The starting design is a 124-residue nanobody whose target is an archaeal DUF4258 domain-containing protein. It has no settled position on that target, so none of its contacts can yet be trusted. All structures and binding outcomes here are predicted, not measured.

Target sequence: MLIDKIKEQILLNNYIITFHAHRRMDERGISTEDLVNLILDGSIIEDYPDSRPCPSALIAGRAGWRYCHAVVALCENHLRIITVYWPEDGEWKDNMTRRMN

Starting nanobody: EVQLVESGGGVVQPGRSLRLSCAASGFTFSDSTMHWVRQAPGKGLEWIGYIFLGELIKYNPSLKSLVTISRDDSTNTLYLQMNSLRAEDTAIYYCAKSKDEPSLSPDIGDLDYWGKGTLVTVSS

Backbone model:
Amino acid sequence: MLIDKIKEQILLNNYIITFHAHRRMDERGISTEDLVNLILDGSIIEDYPDSRPCPSALIAGRAGWRYCHAVVALCENHLRIITVYWPEDGEWKDNMTRRMN
Amino acid sequence: EVQLVESGGGVVQPGRSLRLSCAASGFTFSDSTMHWVRQAPGKGLEWIGYIFLGELIKYNPSLKSLVTISRDDSTNTLYLQMNSLRAEDTAIYYCAKSKDEPSLSPDIGDLDYWGKGTLVTVSS
Repeated sequence: MLIDKIKEQILLNNYIITFHAHRRMDERGISTEDLVNLILDGSIIEDYPDSRPCPSALIAGRAGWRYCHAVVALCENHLRIITVYWPEDGEWKDNMTRRMN
Repeated sequence: EVQLVESGGGVVQPGRSLRLSCAASGFTFSDSTMHWVRQAPGKGLEWIGYIFLGELIKYNPSLKSLVTISRDDSTNTLYLQMNSLRAEDTAIYYCAKSKDEPSLSPDIGDLDYWGKGTLVTVSS
């Protein structure tokens, strides 16, 4: 999956924030502007090509001062925002690499 | 209190299909990543796959041709459909729950709550 296709959907305003993602963003103080910024500056750090119904990816990017993660699904005609969260140091090295232990 | 109860196990002939169920209670099922894991006699735990929201489904690559994971949020039930069963698929099958935030890793060490399992025996 190419990050440029994901960023293109964001720039075209061709994305849907799922109900789950909206709720998590509200609970975590992550605005729609934060989400857009993290994706536009972001990179794919994990790829889930076998995901159904659409291929999905984990994106890491900056939302202001902090790294933020978003899980997105890239469907044929739109992007879906599945969840958004602040990565924890116990689970991620440098906010980018999933710790194996 | 989180409770997970598997059912649908039993003795089946090789080549047949079987559907397992996992009844869930004590948490918001629709927000949770749910997993299937199995353990063959004398072997370690083998992760089968997970499902989150019906939007993200991932399978162990070695099993993806045999299995389909689905969920019904209206009945709080997780399903495992298994096809073309072989003797090596004999195992105790567990459902398990990760944290509410999706752990998108197959690491079974991240699973917080486990059912007691249901035994599937594939025998001629």

Residues are numbered sequentially along each chain, not by an antibody scheme. Each round mutates the best design so far, called the reference, and is judged against it.

Round 1 makes L56V in the binder's CDR2 loop, and the binder is predicted to hold the target less tightly. Valine is one carbon smaller than leucine and branches closer to the backbone, so it has less reach. Neither design docks reliably, so contacts cannot explain the loss.

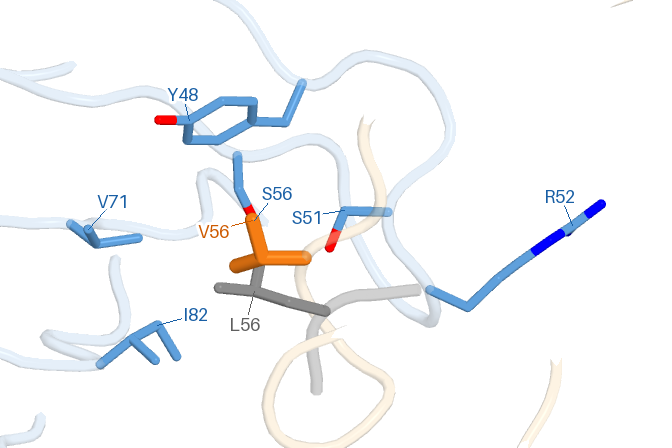
L56V beside target Y48, S56 and V71, with the old side chain gray, the new one orange and target residues blue. Each close-up shows one of several predicted models, with close polar atoms joined by dashes; the description keeps to bonds found in a majority of the models.

Round 2 combines F52L and L53F in CDR2 with L104I in CDR3, and computed binding weakens. An aromatic ring moves one place along CDR2, and position 104 changes its branching. All three sites stay hydrophobic, which hints that shape matters, but there is no dependable pose to show where.

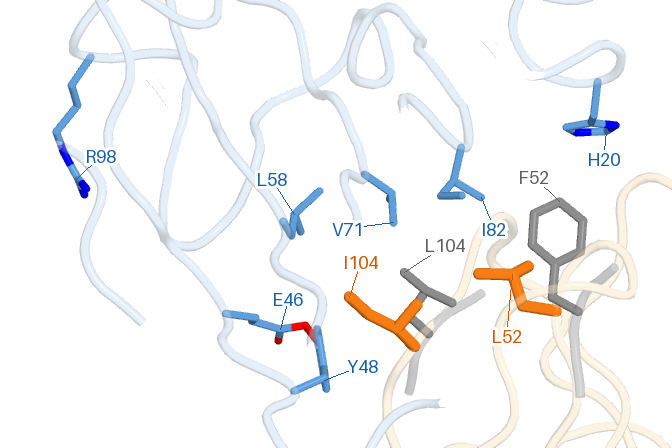
L104I and F52L near target H20, Y48, V71 and I82.

Round 3 tries F52V alone, and its predicted affinity comes out behind the reference. A small branched side chain replaces a broad, flat ring. Less surface for packing is a plausible cause, though the binder's placement is still uncertain.

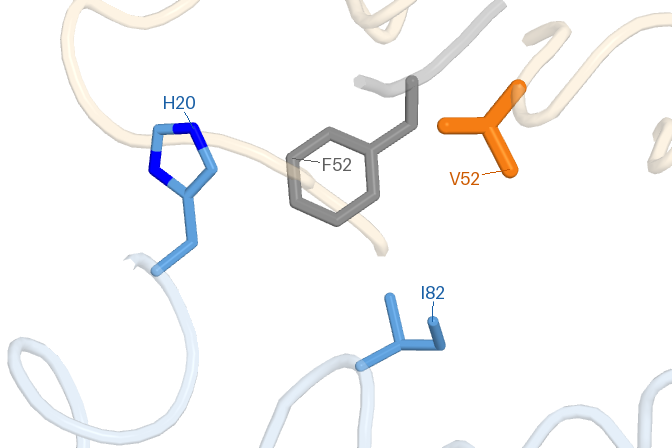
F52V with target H20 and I82.

Round 4 brings L56I and I57L in CDR2 together with D107S in CDR3, and the modelled verdict is neutral. This variant does take a definite pose. Its I56 rests against target Y48 and V71, while its L57 lies against target D50 and makes a backbone hydrogen bond to target S51. Binder S107 finds no lasting partner. A clearer pose is not necessarily a stronger one, and the mutations are not kept.

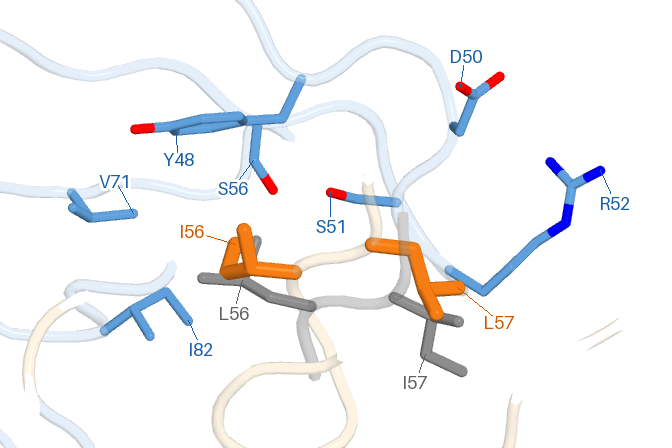
L56I and I57L among target Y48, D50, S51 and V71.

Round 5 joins F52L to the CDR3 mutations E101D and P106T, a set predicted to reduce affinity. It removes a ring, shortens an acid and frees a stretch of backbone that proline restrains. Without a reliable pose, these effects cannot be separated.

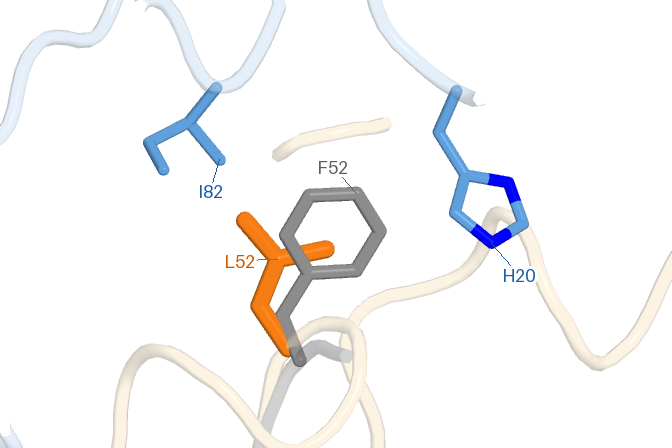
F52L next to target H20 and I82.

Round 6 tests L56I by itself, and the prediction is a setback. Isoleucine has leucine's size but a different branch point, and the binder remains unsettled. Comparison with round 4 suggests that I57L, D107S or both offset a cost of L56I there.

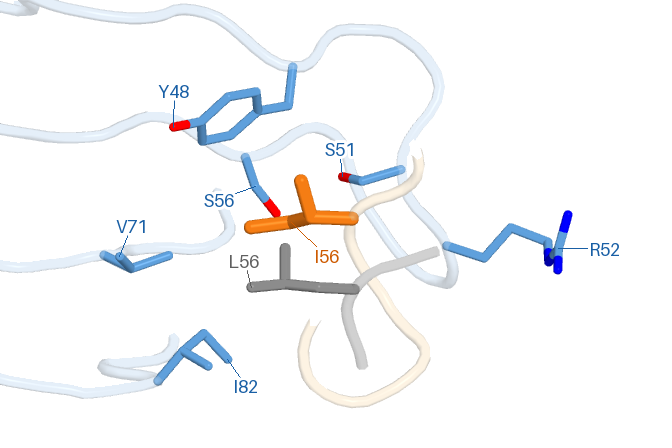
L56I near target Y48, S56, V71 and I82.

In round 7, with D31N in CDR1, the binder is expected to bind less tightly. Asparagine keeps roughly the shape of aspartate but drops its negative charge. The charge may therefore be useful, although no partner can be assigned to it in either design.

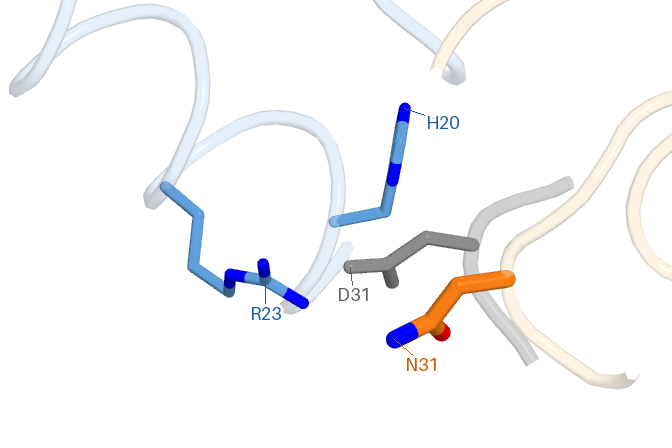
D31N beside target H20 and R23.

Round 8 makes L56E, and predicted binding weakens relative to the reference. A hydrophobic side chain becomes a charged one, which is costly to bury. That could account for the result, but no trustworthy contacts confirm it.

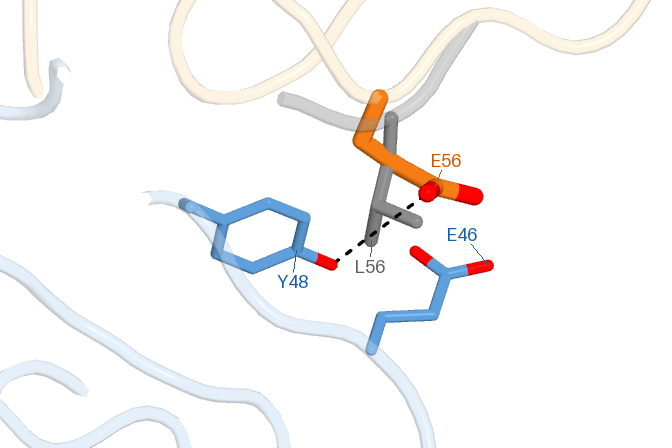
L56E near target E46 and Y48, with the old binder laid onto the new pose.

Round 9 tries E55H in CDR2, and its computed affinity falls behind. A flexible acid gives way to a mostly neutral ring, and the pose stays uncertain. Like round 7, this hints that the target favors negative charge at certain binder positions.

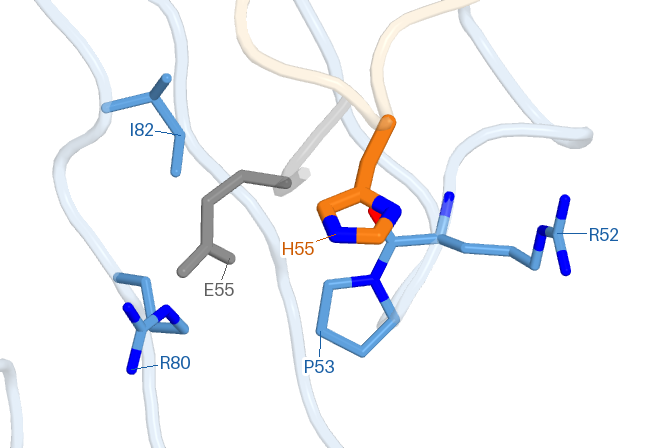
E55H among target R52, P53, R80 and I82.

Round 10 makes D100Q in CDR3, and the predicted verdict is favorable. The binder now settles, with its Q100 hydrogen-bonding to the backbone of target R99. Glutamine is longer than aspartate, uncharged and able to donate a hydrogen bond, any of which may help it fit here. This variant replaces the starting design as the reference.

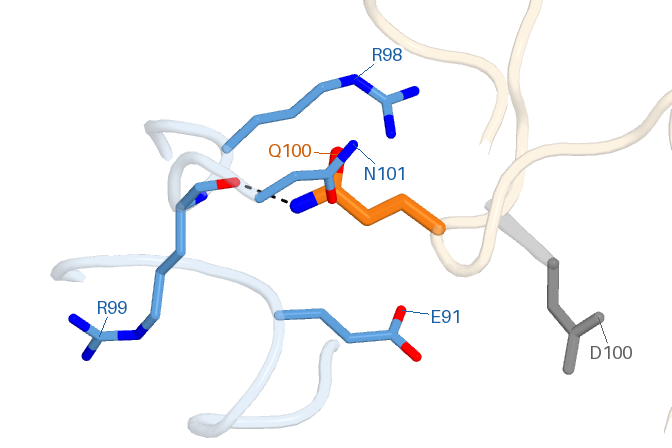
D100Q near target E91, R98, R99 and N101, with the old binder laid onto the new pose.

Round 11 applies L56V to the new reference, and it is predicted to reduce affinity sharply. Binder L56 rests against target S56, whereas with valine the whole pose becomes uncertain. This arrangement may depend on leucine's extra reach.

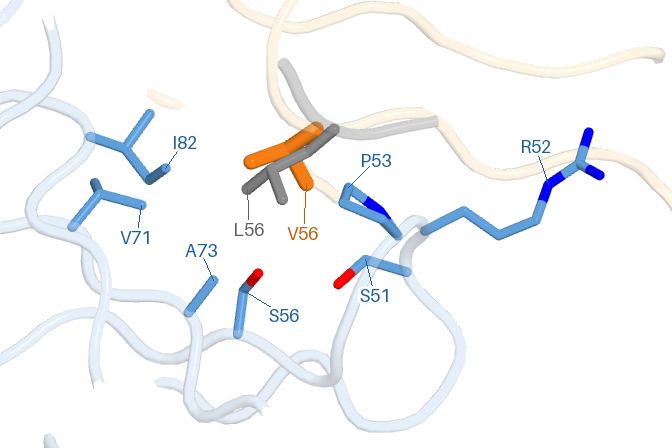
L56V near target S56, V71, A73 and I82.

Round 12 tests E101D, a computed setback. Binder E101 only grazes target Y85, E91, W92 and R98, yet shortening it by one carbon leaves the binder without a reliable pose. The charge is the same, and such light contacts do not explain the loss.

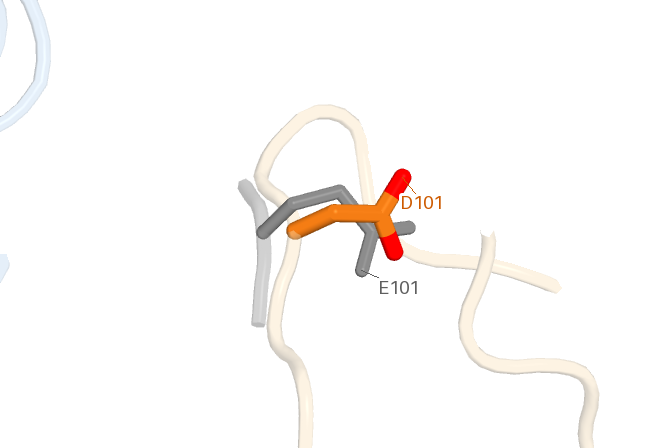
E101D, with no target residue close enough to be drawn.

In round 13, with L56W, Q100E and L104F, the binder is predicted to bind far less tightly. In the reference, binder L56 and L104 lie against target S56 and Y48 respectively, and binder Q100 bonds to the backbone of target R99. The variant has no settled pose. Larger rings may crowd the interface, and glutamate cannot donate a side-chain hydrogen bond, but no single mutation can be blamed.

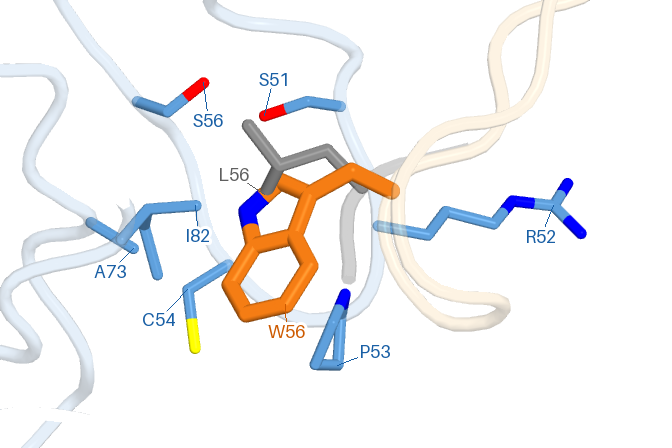
L56W among target S51, C54, S56 and I82.

Round 14 combines L56V, Q100D and P102D, and predicted binding improves greatly. The pose shifts. In CDR3, binder P102 had rested against target Y85, with a backbone hydrogen bond to target R98. D102 instead forms salt bridges with target R24 and R28, hydrogen-bonds to target H20 and T83, and fits against R24 and T83. A carboxylate suits this cluster of helical arginines and polar side chains.

Other binder residues move too. D31 gives up its salt bridges to target R24 and R28 for one with R23, and S30 loses its hydrogen bond to target R24. Both D31 and F52 now lean on target H20, while V56 touches target Y48 as well as S56. The restored D100 trades its predecessor's hydrogen bond for a place near target E91, a like charge.

P102D is the tempting explanation, since L56V alone has fared worse and Q100D undoes a gain. It is not tested alone, however, so the credit belongs to the set, which is carried forward as the reference.

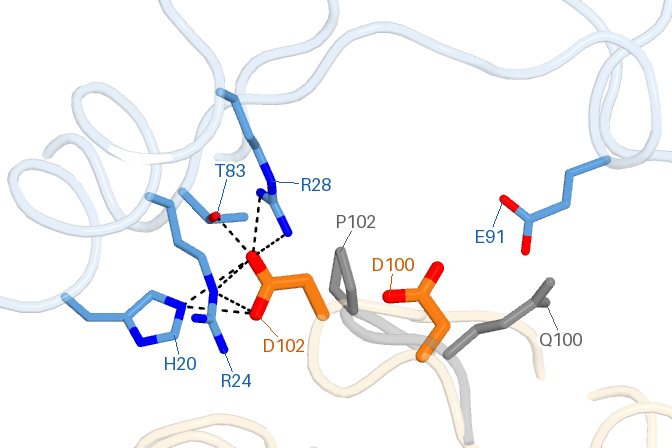
P102D and Q100D with target H20, R24, R28, T83 and E91, the old binder laid onto the new pose.

Round 15 tries D31S, and its modelled affinity comes out behind. Binder D31 sits against target H20, hydrogen-bonds to it and pairs with target R23. Serine, shorter and neutral, merely brushes target H20 and R24. Since asparagine also fared worse in round 7, the negative charge probably matters.

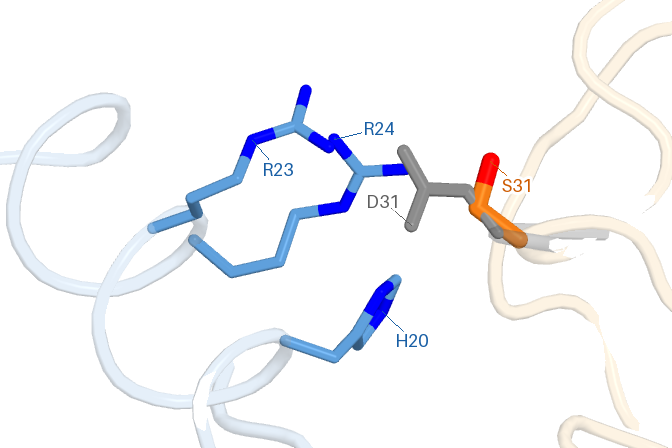
D31S beside target H20, R23 and R24.

Round 16 groups F52L with P106T and G109S in CDR3, and the computed verdict is strongly unfavorable. Binder F52 nestles against target H20, I82 and T83, where leucine holds no steady contact. T106 loses proline's faint touch on target R98, and position 109 skims target N101 either way. Binder V56, L104 and S105 also lose their packing against target S56, V71 and R98 respectively. The missing ring is a likely contributor, though a looser CDR3 could share responsibility.

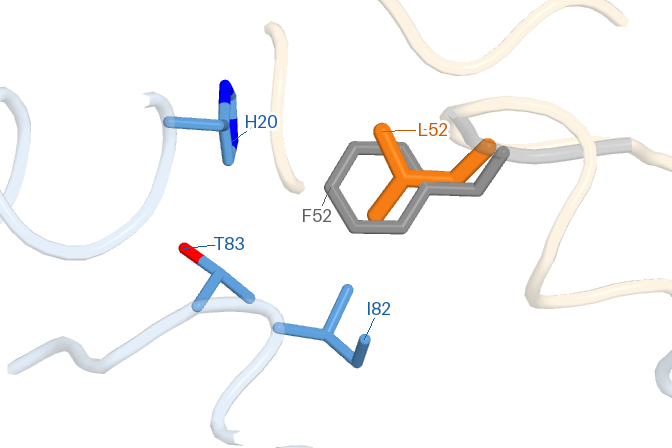
F52L with target H20, I82 and T83.

Round 17 makes F52H, E55N and D107S, together predicted to reduce affinity greatly. Histidine, smaller and more polar than phenylalanine, only just reaches target H20, I82 and T83. Binder N55 stays against target I82 and gains backbone hydrogen bonds with target S51 and R52, but lacks E55's salt bridge to target R80. Binder D107 had lain against target M100 and N101 and bonded to the latter's backbone, while S107 hardly meets N101. The new bonds apparently cannot make up for losses at three sites.

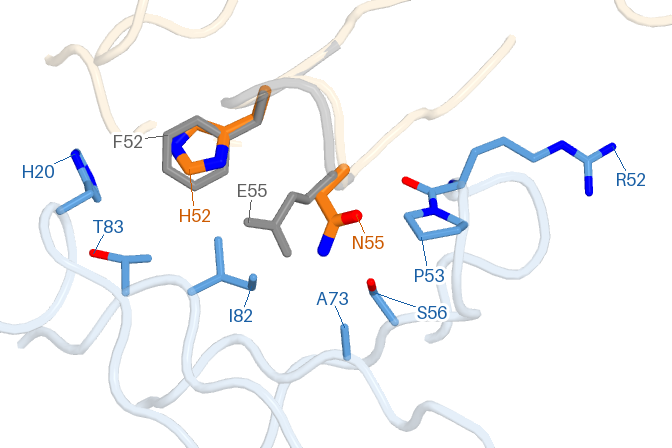
E55N and F52H near target H20, R52, I82 and T83.

Round 18 tests V56I, and the prediction is a setback. Binder V56 fits against target Y48 and S56. Isoleucine keeps Y48 and exchanges S56 for target V71 and I82, while binder E55 loses its own packing on I82. The extra carbon may displace that neighbor, so touching more residues need not mean fitting better.

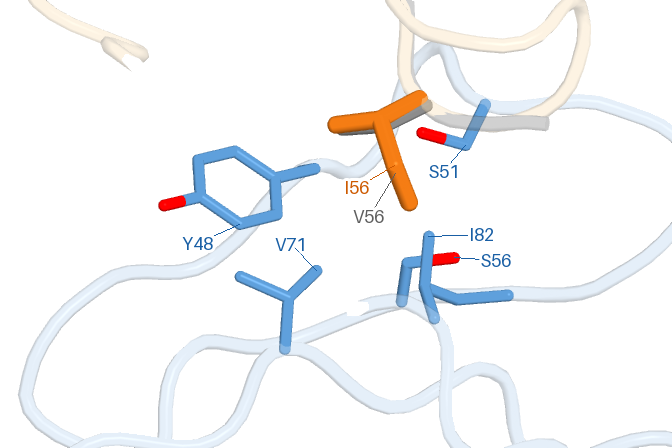
V56I among target Y48, S56, V71 and I82.

In round 19, with V56I, P106T and G109S, the binder is expected to bind less tightly. I56 makes the same exchange as in round 18, and T106 loses the light contact with target R98. Binder S109 gains a hydrogen bond to target N101, and binder E55 gains a backbone one with target R52. However, binder E55 and I57 stop packing against target I82 and S51 respectively. The added bonds do not seem to offset the disturbed CDR2 packing.

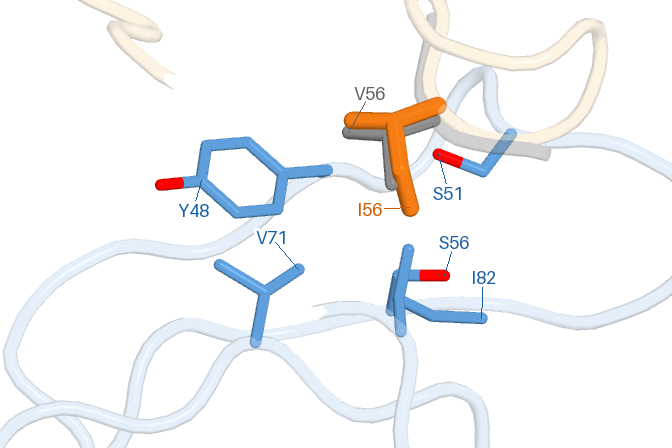
V56I near target Y48, S51, V71 and I82.

The best design overall comes from round 14 and is predicted to bind far better than the start, in a well-defined pose. Because position 100 returns to aspartate, it differs from the start only by L56V and P102D.

Final nanobody: EVQLVESGGGVVQPGRSLRLSCAASGFTFSDSTMHWVRQAPGKGLEWIGYIFLGEVIKYNPSLKSLVTISRDDSTNTLYLQMNSLRAEDTAIYYCAKSKDEDSLSPDIGDLDYWGKGTLVTVSS

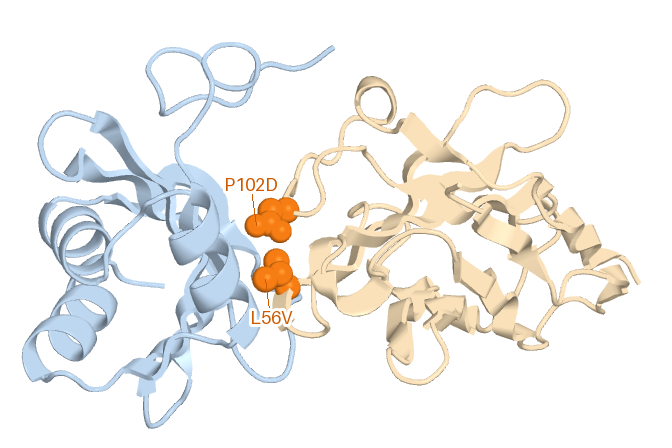
The final complex, with the target pale blue, the binder pale orange and the side chains that differ from the start as orange spheres.

The predictions favor a binder that meets this target's arginines with acids. Binder D102 pairs with target R24 and R28, E101 with target R24, D31 with target R23 and E55 with target R80. Alongside these, they favor hydrophobic side chains of particular shapes: phenylalanine at 52 against target H20, I82 and T83, and leucine at 104 against target Y48 and V71, though 104 is only ever varied with other positions. The preference at 56 depends on context, with leucine ahead of valine before the pose shifts and valine ahead of isoleucine afterwards. Further support comes from binder I57 on target S51, binder Y59 and framework K64 on target D50, and binder D107 on target M100 and N101.

The predictions disfavor shrinking binder F52, neutralizing D31 or E55, shortening E101, and putting an acid or extra bulk at 56. Negative charge is not welcome everywhere: position 100 ends up near target E91, and glutamine does better there in the starting background. What they favor is an acid wherever an arginine can answer it, with the packing around it left intact.